# Designing an antibody Fv against endonuclease NucS

The target is endonuclease NucS from Pseudomonadota, possibly a single domain of it: MQAALRLNIEQLEPGLCIIDEGKERSVDSGFIDITARDAQRRTVVIELKTGVAGQRAIAQILSYMGDVLIAEDSVDTRGILVAGDFDDKAIAASRVVPNLTLKKYKVEFSFETAE

The starting Fv, with its heavy (H:) and light (L:) chains each numbered sequentially: VH: QVQLQQSGAELAKPGASVNLSCKASGYTFTDLYMHWVKQRPGQGLEWIGYIAPKYGKASYNQQFKDKATLTADKSSSTAYMQLSRLTYEDSSVYYCARDNNRAQLESEDGNVWGTGTTVTVSS VL: DVLMTQIPLSLPVSLGDQASISCRSSQNSKYENLEKFIEWYLQKPGQSPKLLIYKGSNRLSGVPDRFSGSGSGTDFTLKISRVEAEDLGVYYCFQDFHRPFTFGSGTKLEIK

Predicted starting complex, target first:
Amino acid sequence: MQAALRLNIEQLEPGLCIIDEGKERSVDSGFIDITARDAQRRTVVIELKTGVAGQRAIAQILSYMGDVLIAEDSVDTRGILVAGDFDDKAIAASRVVPNLTLKKYKVEFSFETAE
Amino acid sequence: QVQLQQSGAELAKPGASVNLSCKASGYTFTDLYMHWVKQRPGQGLEWIGYIAPKYGKASYNQQFKDKATLTADKSSSTAYMQLSRLTYEDSSVYYCARDNNRAQLESEDGNVWGTGTTVTVSS
Amino acid sequence: DVLMTQIPLSLPVSLGDQASISCRSSQNSKYENLEKFIEWYLQKPGQSPKLLIYKGSNRLSGVPDRFSGSGSGTDFTLKISRVEAEDLGVYYCFQDFHRPFTFGSGTKLEIK
Repeated sequence: MQAALRLNIEQLEPGLCIIDEGKERSVDSGFIDITARDAQRRTVVIELKTGVAGQRAIAQILSYMGDVLIAEDSVDTRGILVAGDFDDKAIAASRVVPNLTLKKYKVEFSFETAE
Repeated sequence: QVQLQQSGAELAKPGASVNLSCKASGYTFTDLYMHWVKQRPGQGLEWIGYIAPKYGKASYNQQFKDKATLTADKSSSTAYMQLSRLTYEDSSVYYCARDNNRAQLESEDGNVWGTGTTVTVSS
Repeated sequence: DVLMTQIPLSLPVSLGDQASISCRSSQNSKYENLEKFIEWYLQKPGQSPKLLIYKGSNRLSGVPDRFSGSGSGTDFTLKISRVEAEDLGVYYCFQDFHRPFTFGSGTKLEIK
């Protein structure tokens, strides 16, 4: 799932460029799934949750955004939390965090008969 | 219409400090980062660092971390660079340059540099 | 620090000639296309630098189509298909992937 998101990062937001050299970024509060730069050079913390994301996912990405903001290589930060769905508490919490965006993913399958 | 107006030439003695200004107009000052660049006479360009005016946080080239201090005043849409403990090696033209909006470089928001401020350090 | 090596340092031409300027990064990226982080600038005498090419190959609005950028890996090229008098000056490549951000040493395009 993370590898597919990395290959298709511009589907998430046009102009995103991954800057973490293909590795999860270590910060004081944990490991950031994907670190990117947006079209305005802001550092973007991207977290991917399979299934339904709740308040714990919000708290986790906020902690990572905070750690990035104090790092010497970052002057600004955004967050994009990617999940299959969000519960009502996650949505409510996100309303007061203007630099955090919630994105749902959808999967479409196509199948080919093997030879 | 987007303009960066830089302060006038500075003449200073070794050991002094100078404060250079860069007033932005024609766009929302807090939307884009401001870079600072050094050019010694007849030489190339050196990146000093940049500042996010929204938060006042700067990031520096390590070579300039003890030389330059970047600040921003949102109320006047002005970025500042203080150069401290001046030496003859600090004699240069200093440019401010607004960060390029890479999603919109096909528009008039393109590339914007100030005209430069000359700093001359002599005894 | 990433060194951006430009070749040649001086490029004398006749008007109408094709010109080619090389820029090489001293560091690579395993997972990213470094070209997306390359810009080309022209500085005319007495002026501030002006952006010509961003993301390695995209011309800024108003830049003539005789300018083209390309590259891969650590090697990047700016080409001018037919040099005109307004093209004279010093050309710089710039990278903003590896910190600190760095300019190339410059290539002076001048008349023979």

Every structure and every shift in binding here comes from a computer model judging predicted interfaces, and none is measured.

## The heavy chain around the target's Val75

We begin by changing H:lysine 57 to arginine, which is predicted to be neutral. The lysine, in CDR-H2, hydrogen-bonds to the backbone of the target's Leu69, Ala71 and Ser74 and rests against Ser74 and Val75. Arginine keeps the charge but gives up those bonds, lying against Leu69 and Val75 instead. Perhaps the new packing offsets the loss. The starting design remains our incumbent, the best so far, on which each variant is built.

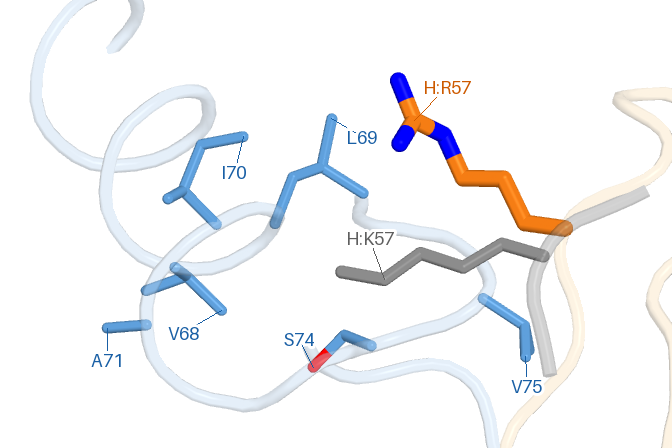
H:lysine 57 to arginine beside the target's Leu69, Ala71, Ser74 and Val75, with the old side chain gray, the new one orange and target residues blue. Only one of the repeated predictions is pictured each time, with dashes for its possible hydrogen bonds; the text goes by what most predictions agree on, which may be fewer bonds.

Next, H:tyrosine 33 to phenylalanine comes with H:alanine 58 to serine, and the pair is expected to hurt badly. H:Tyr33, in CDR-H1, touches the target's Arg41, Arg42, Val75 and Asp76, while H:Ala58 only grazes Val75. The model cannot place this variant with confidence. The tyrosine hydroxyl may matter among so many charged neighbors, but we cannot separate the two changes.

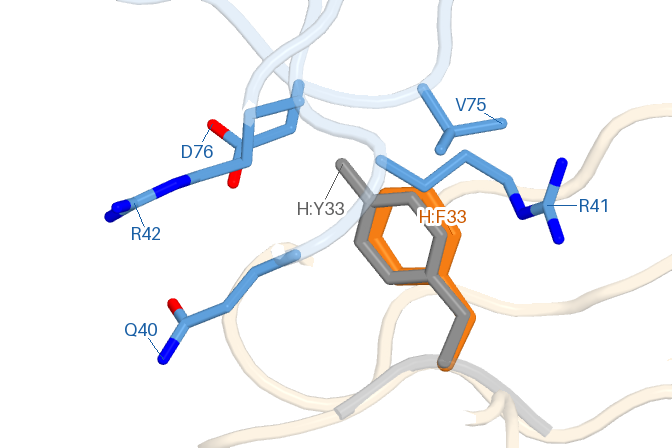
H:tyrosine 33 to phenylalanine, laid onto the earlier pose, near the target's Arg41, Arg42, Val75 and Asp76.

Changing H:alanine 52 to leucine is predicted to diminish binding sharply. The alanine's methyl group sits against the target's Val75, and with leucine no reliable pose emerges. A larger hydrophobic side chain might seem a natural partner for valine, but there is probably no room for it.

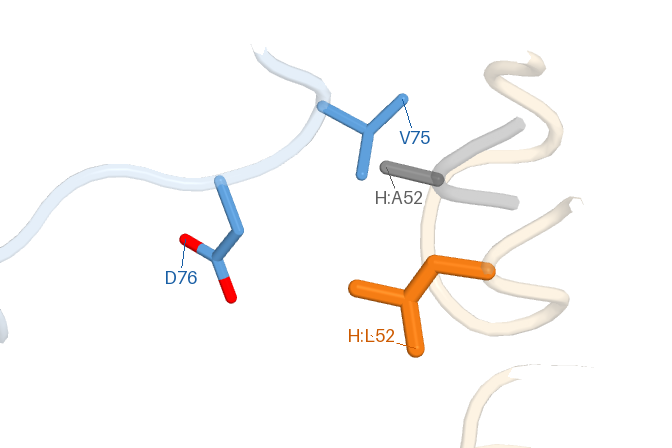
H:alanine 52 to leucine beside the target's Val75 and Asp76.

## Around the target's Cys17 and Arg41

Now take H:asparagine 101 to glycine with L:phenylalanine 37 to tryptophan. This variant is far inferior by the score. H:Asn101, in CDR-H3, just brushes the target's Ala39 and Gln40, and L:Phe37, in CDR-L1, lies against Cys17. The new complex is too uncertain to read. Glycine could loosen its loop, or tryptophan could crowd the site.

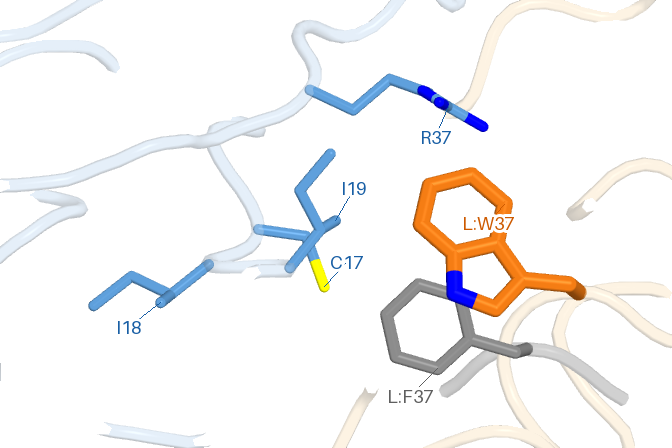
L:phenylalanine 37 to tryptophan near the target's Cys17, Ile18, Ile19 and Arg37.

L:phenylalanine 101 to isoleucine is expected to make little difference. The CDR-L3 ring leans on the target's Arg41, whereas isoleucine makes no lasting contact. Elsewhere, H:Asn101 settles against Gln40 and H:Arg102 against Arg41, while H:Tyr33 and H:Lys57 lose some packing. The ring seems dispensable, but the incumbent stays.

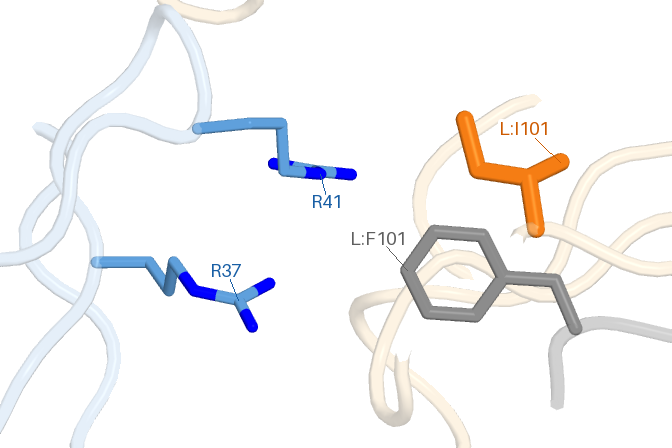
L:phenylalanine 101 to isoleucine near the target's Arg37 and Arg41.

With H:tyrosine 33 to glycine and H:aspartate 99 to threonine, we expect a much weaker binder. Glycine removes the ring that reaches both the target's Arg41 and Val75, and threonine removes the charge behind a CDR-H3 salt bridge to Arg41. No trustworthy pose results, and either loss could be responsible.

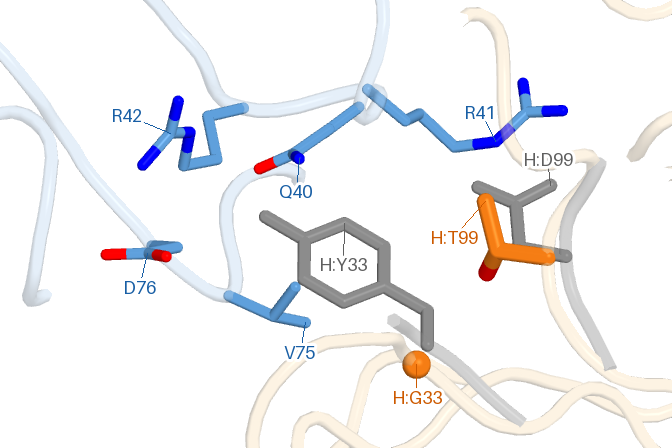
H:tyrosine 33 to glycine and H:aspartate 99 to threonine, laid onto the earlier pose, near the target's Arg41, Arg42, Val75 and Asp76.

## The target loop from Asp73 to Asp76

H:alanine 52 to serine, together with L:arginine 99 to lysine, is predicted to boost binding. Serine stays against the target's Val75 and, unlike leucine, adds little bulk. In CDR-L3, lysine keeps arginine's hydrogen bond to the backbone of Asp73 but no longer lies against that residue. These contacts do not explain the gain or show which change supplies it. Both go into the new incumbent.

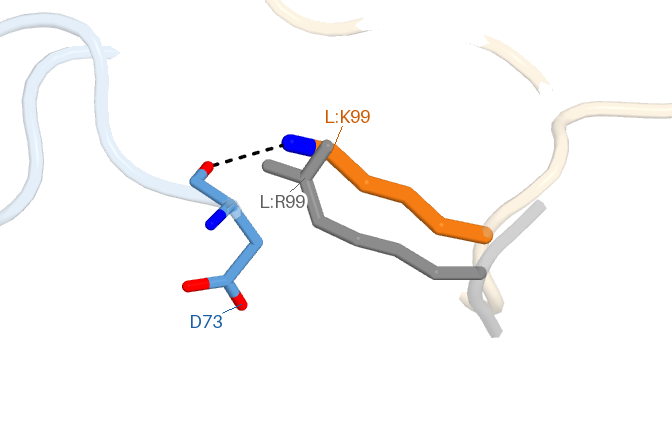
L:arginine 99 to lysine beside the target's Asp73.

The following variant combines H:tyrosine 33 to glutamine with H:tyrosine 50 to tryptophan, and is predicted to be strongly deleterious. In the incumbent, both tyrosines touch the target's Arg41 and Val75. Glutamine lacks the flat aromatic face, tryptophan needs more space, and the model finds no convincing arrangement. Every replacement of H:Tyr33 has now fared badly, though always alongside another change.

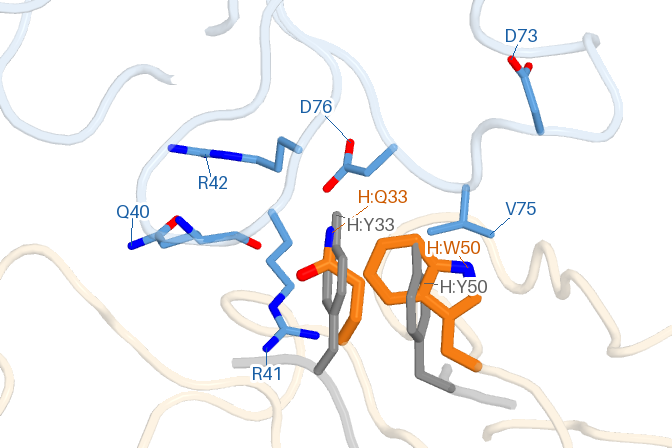
H:tyrosine 33 to glutamine and H:tyrosine 50 to tryptophan near the target's Arg41, Arg42, Val75 and Asp76.

## The light chain at the target's Glu21 and Arg37

L:tyrosine 31 to asparagine plus L:aspartate 96 to serine is inferior by the score. The CDR-L1 tyrosine covers the target's Arg6, Ile18, Glu21 and Gly22, while asparagine reaches only Glu21. In CDR-L3, serine keeps the backbone hydrogen bond to Arg37 and the packing on Arg41, but loses aspartate's salt bridges to both. Other contacts shuffle, with H:Tyr33 gaining a hydrogen bond to Asp76 and both it and H:Tyr50 leaving Arg41. Reduced coverage and lost charge pairing are each plausible causes.

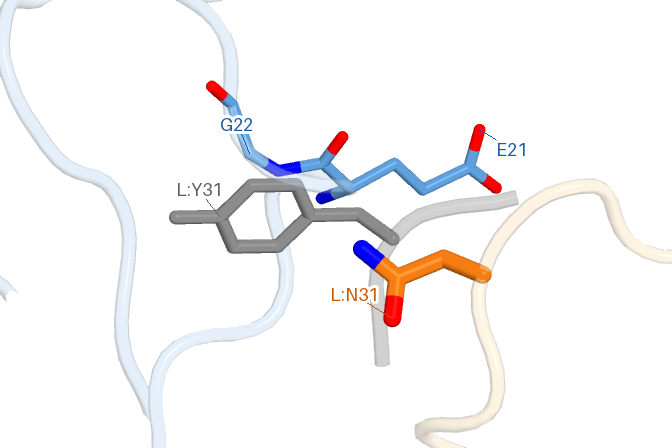
L:tyrosine 31 to asparagine beside the target's Glu21 and Gly22, with the old binder laid onto the new pose.

## CDR-H3 and its neighbors at the target's Ala39

On its own, H:arginine 102 to tryptophan is expected to help. The arginine touches the target's Ala39 and shares a backbone hydrogen bond with it, but puts a positive charge close to Arg37. Tryptophan keeps that bond and spreads its ring across Cys17, Ala39 and Arg41. The likely benefit is relief of repulsion combined with broader packing.

The pose also shifts. H:Tyr33, H:Ser59 and H:Asn100 gain hydrogen bonds to Asp76, Asp73 and Arg41 respectively, while H:Tyr33 and H:Tyr50 come off Arg41 and H:Lys57 releases Leu69. This variant becomes the incumbent.

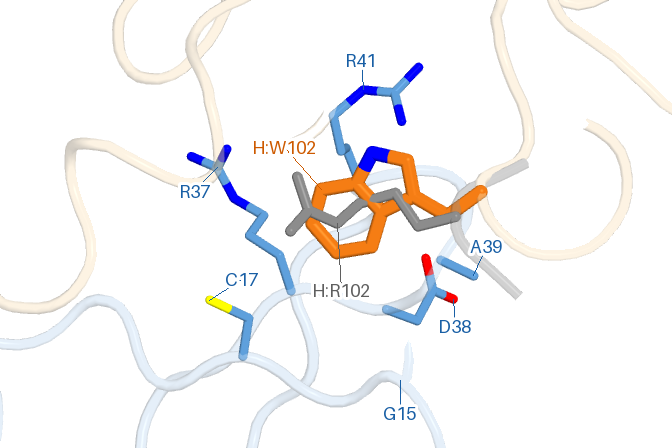
H:arginine 102 to tryptophan among the target's Cys17, Arg37, Ala39 and Arg41.

One position back, H:asparagine 101 to tryptophan is predicted to diminish binding severely. The asparagine makes only glancing contact with the target's Ala39 and Gln40, yet without it the pose becomes uncertain. Since the glycine variant also did poorly, asparagine may help shape the loop, although the contacts cannot establish that.

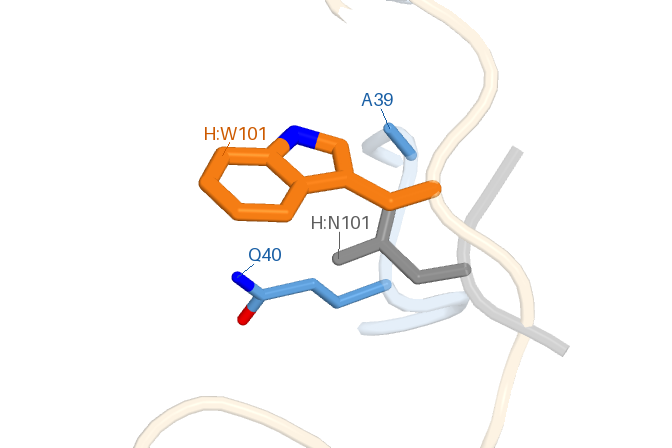
H:asparagine 101 to tryptophan beside the target's Ala39 and Gln40.

Pairing H:tryptophan 102 to tyrosine with L:phenylalanine 37 to tyrosine is expected to give a far weaker binder. In the incumbent, both rings touch the target's Cys17 and Arg41, and L:Phe37 also meets Ile19 and Arg37. The variant has no dependable pose. A smaller ring at H:102 may cover too little, or an added hydroxyl may fit poorly in this shared patch.

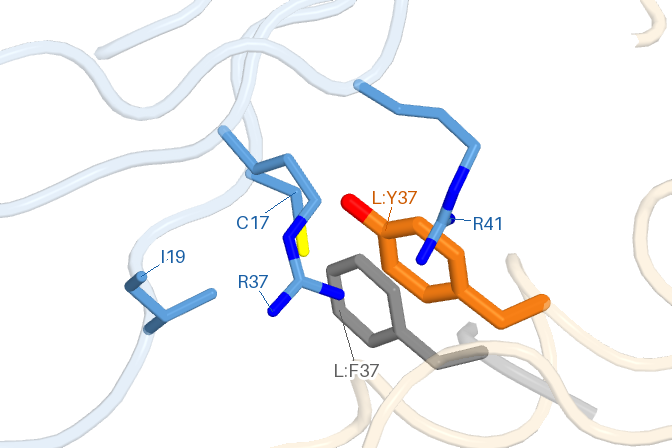
L:phenylalanine 37 to tyrosine near the target's Cys17, Ile19, Arg37 and Arg41.

H:tryptophan 102 to glutamine with L:tyrosine 31 to lysine is expected to hurt greatly. Glutamine removes the ring over the target's Cys17, Ala39 and Arg41, and lysine replaces the one against Asp20 and Glu21. A positive charge looks suitable beside those acids, yet the model cannot settle on a complex. Lost aromatic packing at either site could be the reason.

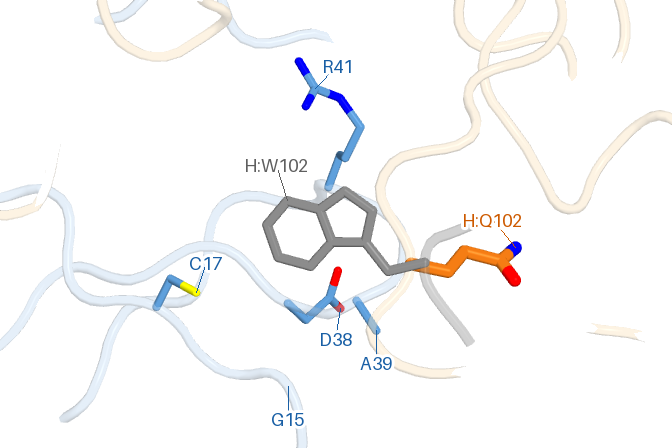
H:tryptophan 102 to glutamine near the target's Gly15, Cys17, Ala39 and Arg41.

Then comes H:leucine 32 to phenylalanine with H:asparagine 100 to tyrosine, a combination that is superior by the score. Phenylalanine, in CDR-H1, rests on the target's Gln40 as leucine did. Tyrosine keeps the backbone hydrogen bond to Arg41 and adds packing against it, a pairing that often suits aromatic rings and arginine. H:Trp102 also gains a hydrogen bond to the backbone of Gly15, and L:Lys99 to that of Glu72. We cannot divide the credit, and both changes enter the incumbent.

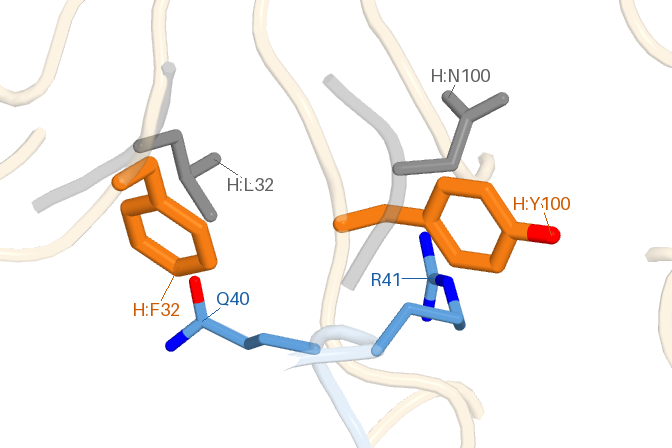
H:asparagine 100 to tyrosine and H:leucine 32 to phenylalanine beside the target's Gln40 and Arg41.

## CDR-H2 at the target's Ser74

We return to H:lysine 57 to arginine, which in this background is predicted to be deleterious. Lysine hydrogen-bonds to the backbone of the target's Ser74 and touches Val75. Arginine again drops the bond and lies against Leu69 and Val75. The contacts do not make clear why a similar exchange was neutral earlier, though the altered pose may contribute. Lysine stays.

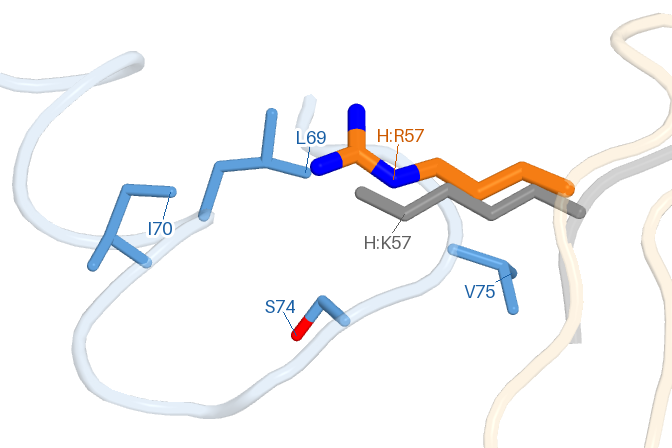
H:lysine 57 to arginine near the target's Leu69, Ser74 and Val75.

## What the target asks of a binder

The best design overall carries H:Phe32, H:Ser52, H:Tyr100, H:Trp102 and L:Lys99. Its interface is modelled with confidence, and it is expected to be a much stronger binder than the start.

Its sequence is: VH: QVQLQQSGAELAKPGASVNLSCKASGYTFTDFYMHWVKQRPGQGLEWIGYISPKYGKASYNQQFKDKATLTADKSSSTAYMQLSRLTYEDSSVYYCARDYNWAQLESEDGNVWGTGTTVTVSS VL: DVLMTQIPLSLPVSLGDQASISCRSSQNSKYENLEKFIEWYLQKPGQSPKLLIYKGSNRLSGVPDRFSGSGSGTDFTLKISRVEAEDLGVYYCFQDFHKPFTFGSGTKLEIK

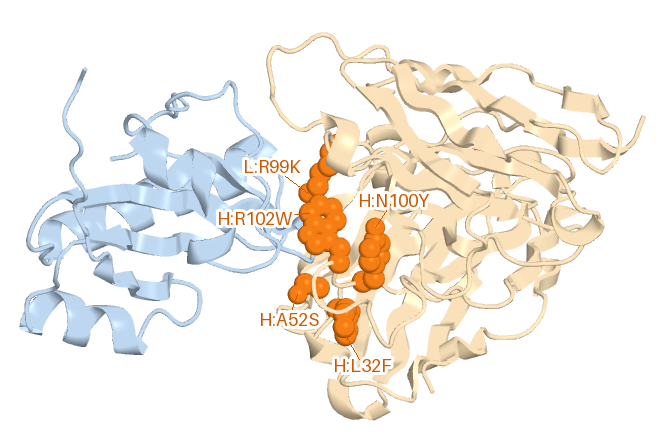
The whole final complex, with the target pale blue, the binder pale orange and side chains that differ from the start as orange spheres.

Around the target's Arg41, the predictions favor acids and aromatic rings together. H:Asp99 and L:Asp96 form salt bridges to it, while H:Tyr100, H:Trp102 and L:Phe37 press against it. Tryptophan at H:102, which also covers Cys17 and Ala39, is the clearest single lesson. The adjacent H:101 is best left as asparagine.

At the target's Val75, they favor tyrosines at H:33 and H:50 and a small side chain at H:52. Lysines at H:57 and L:99 donate hydrogen bonds to the nearby target backbone, and L:Tyr31 covers the stretch from Ile19 to Glu21. Several of these preferences rest on paired changes and remain tentative.

The predictions argue against bulk at H:52 or H:101, a positive charge at H:102 near the target's arginines, and casual swaps among the contacting aromatics. L:Phe101 appears to tolerate change, but elsewhere even a similar ring is no safe substitute.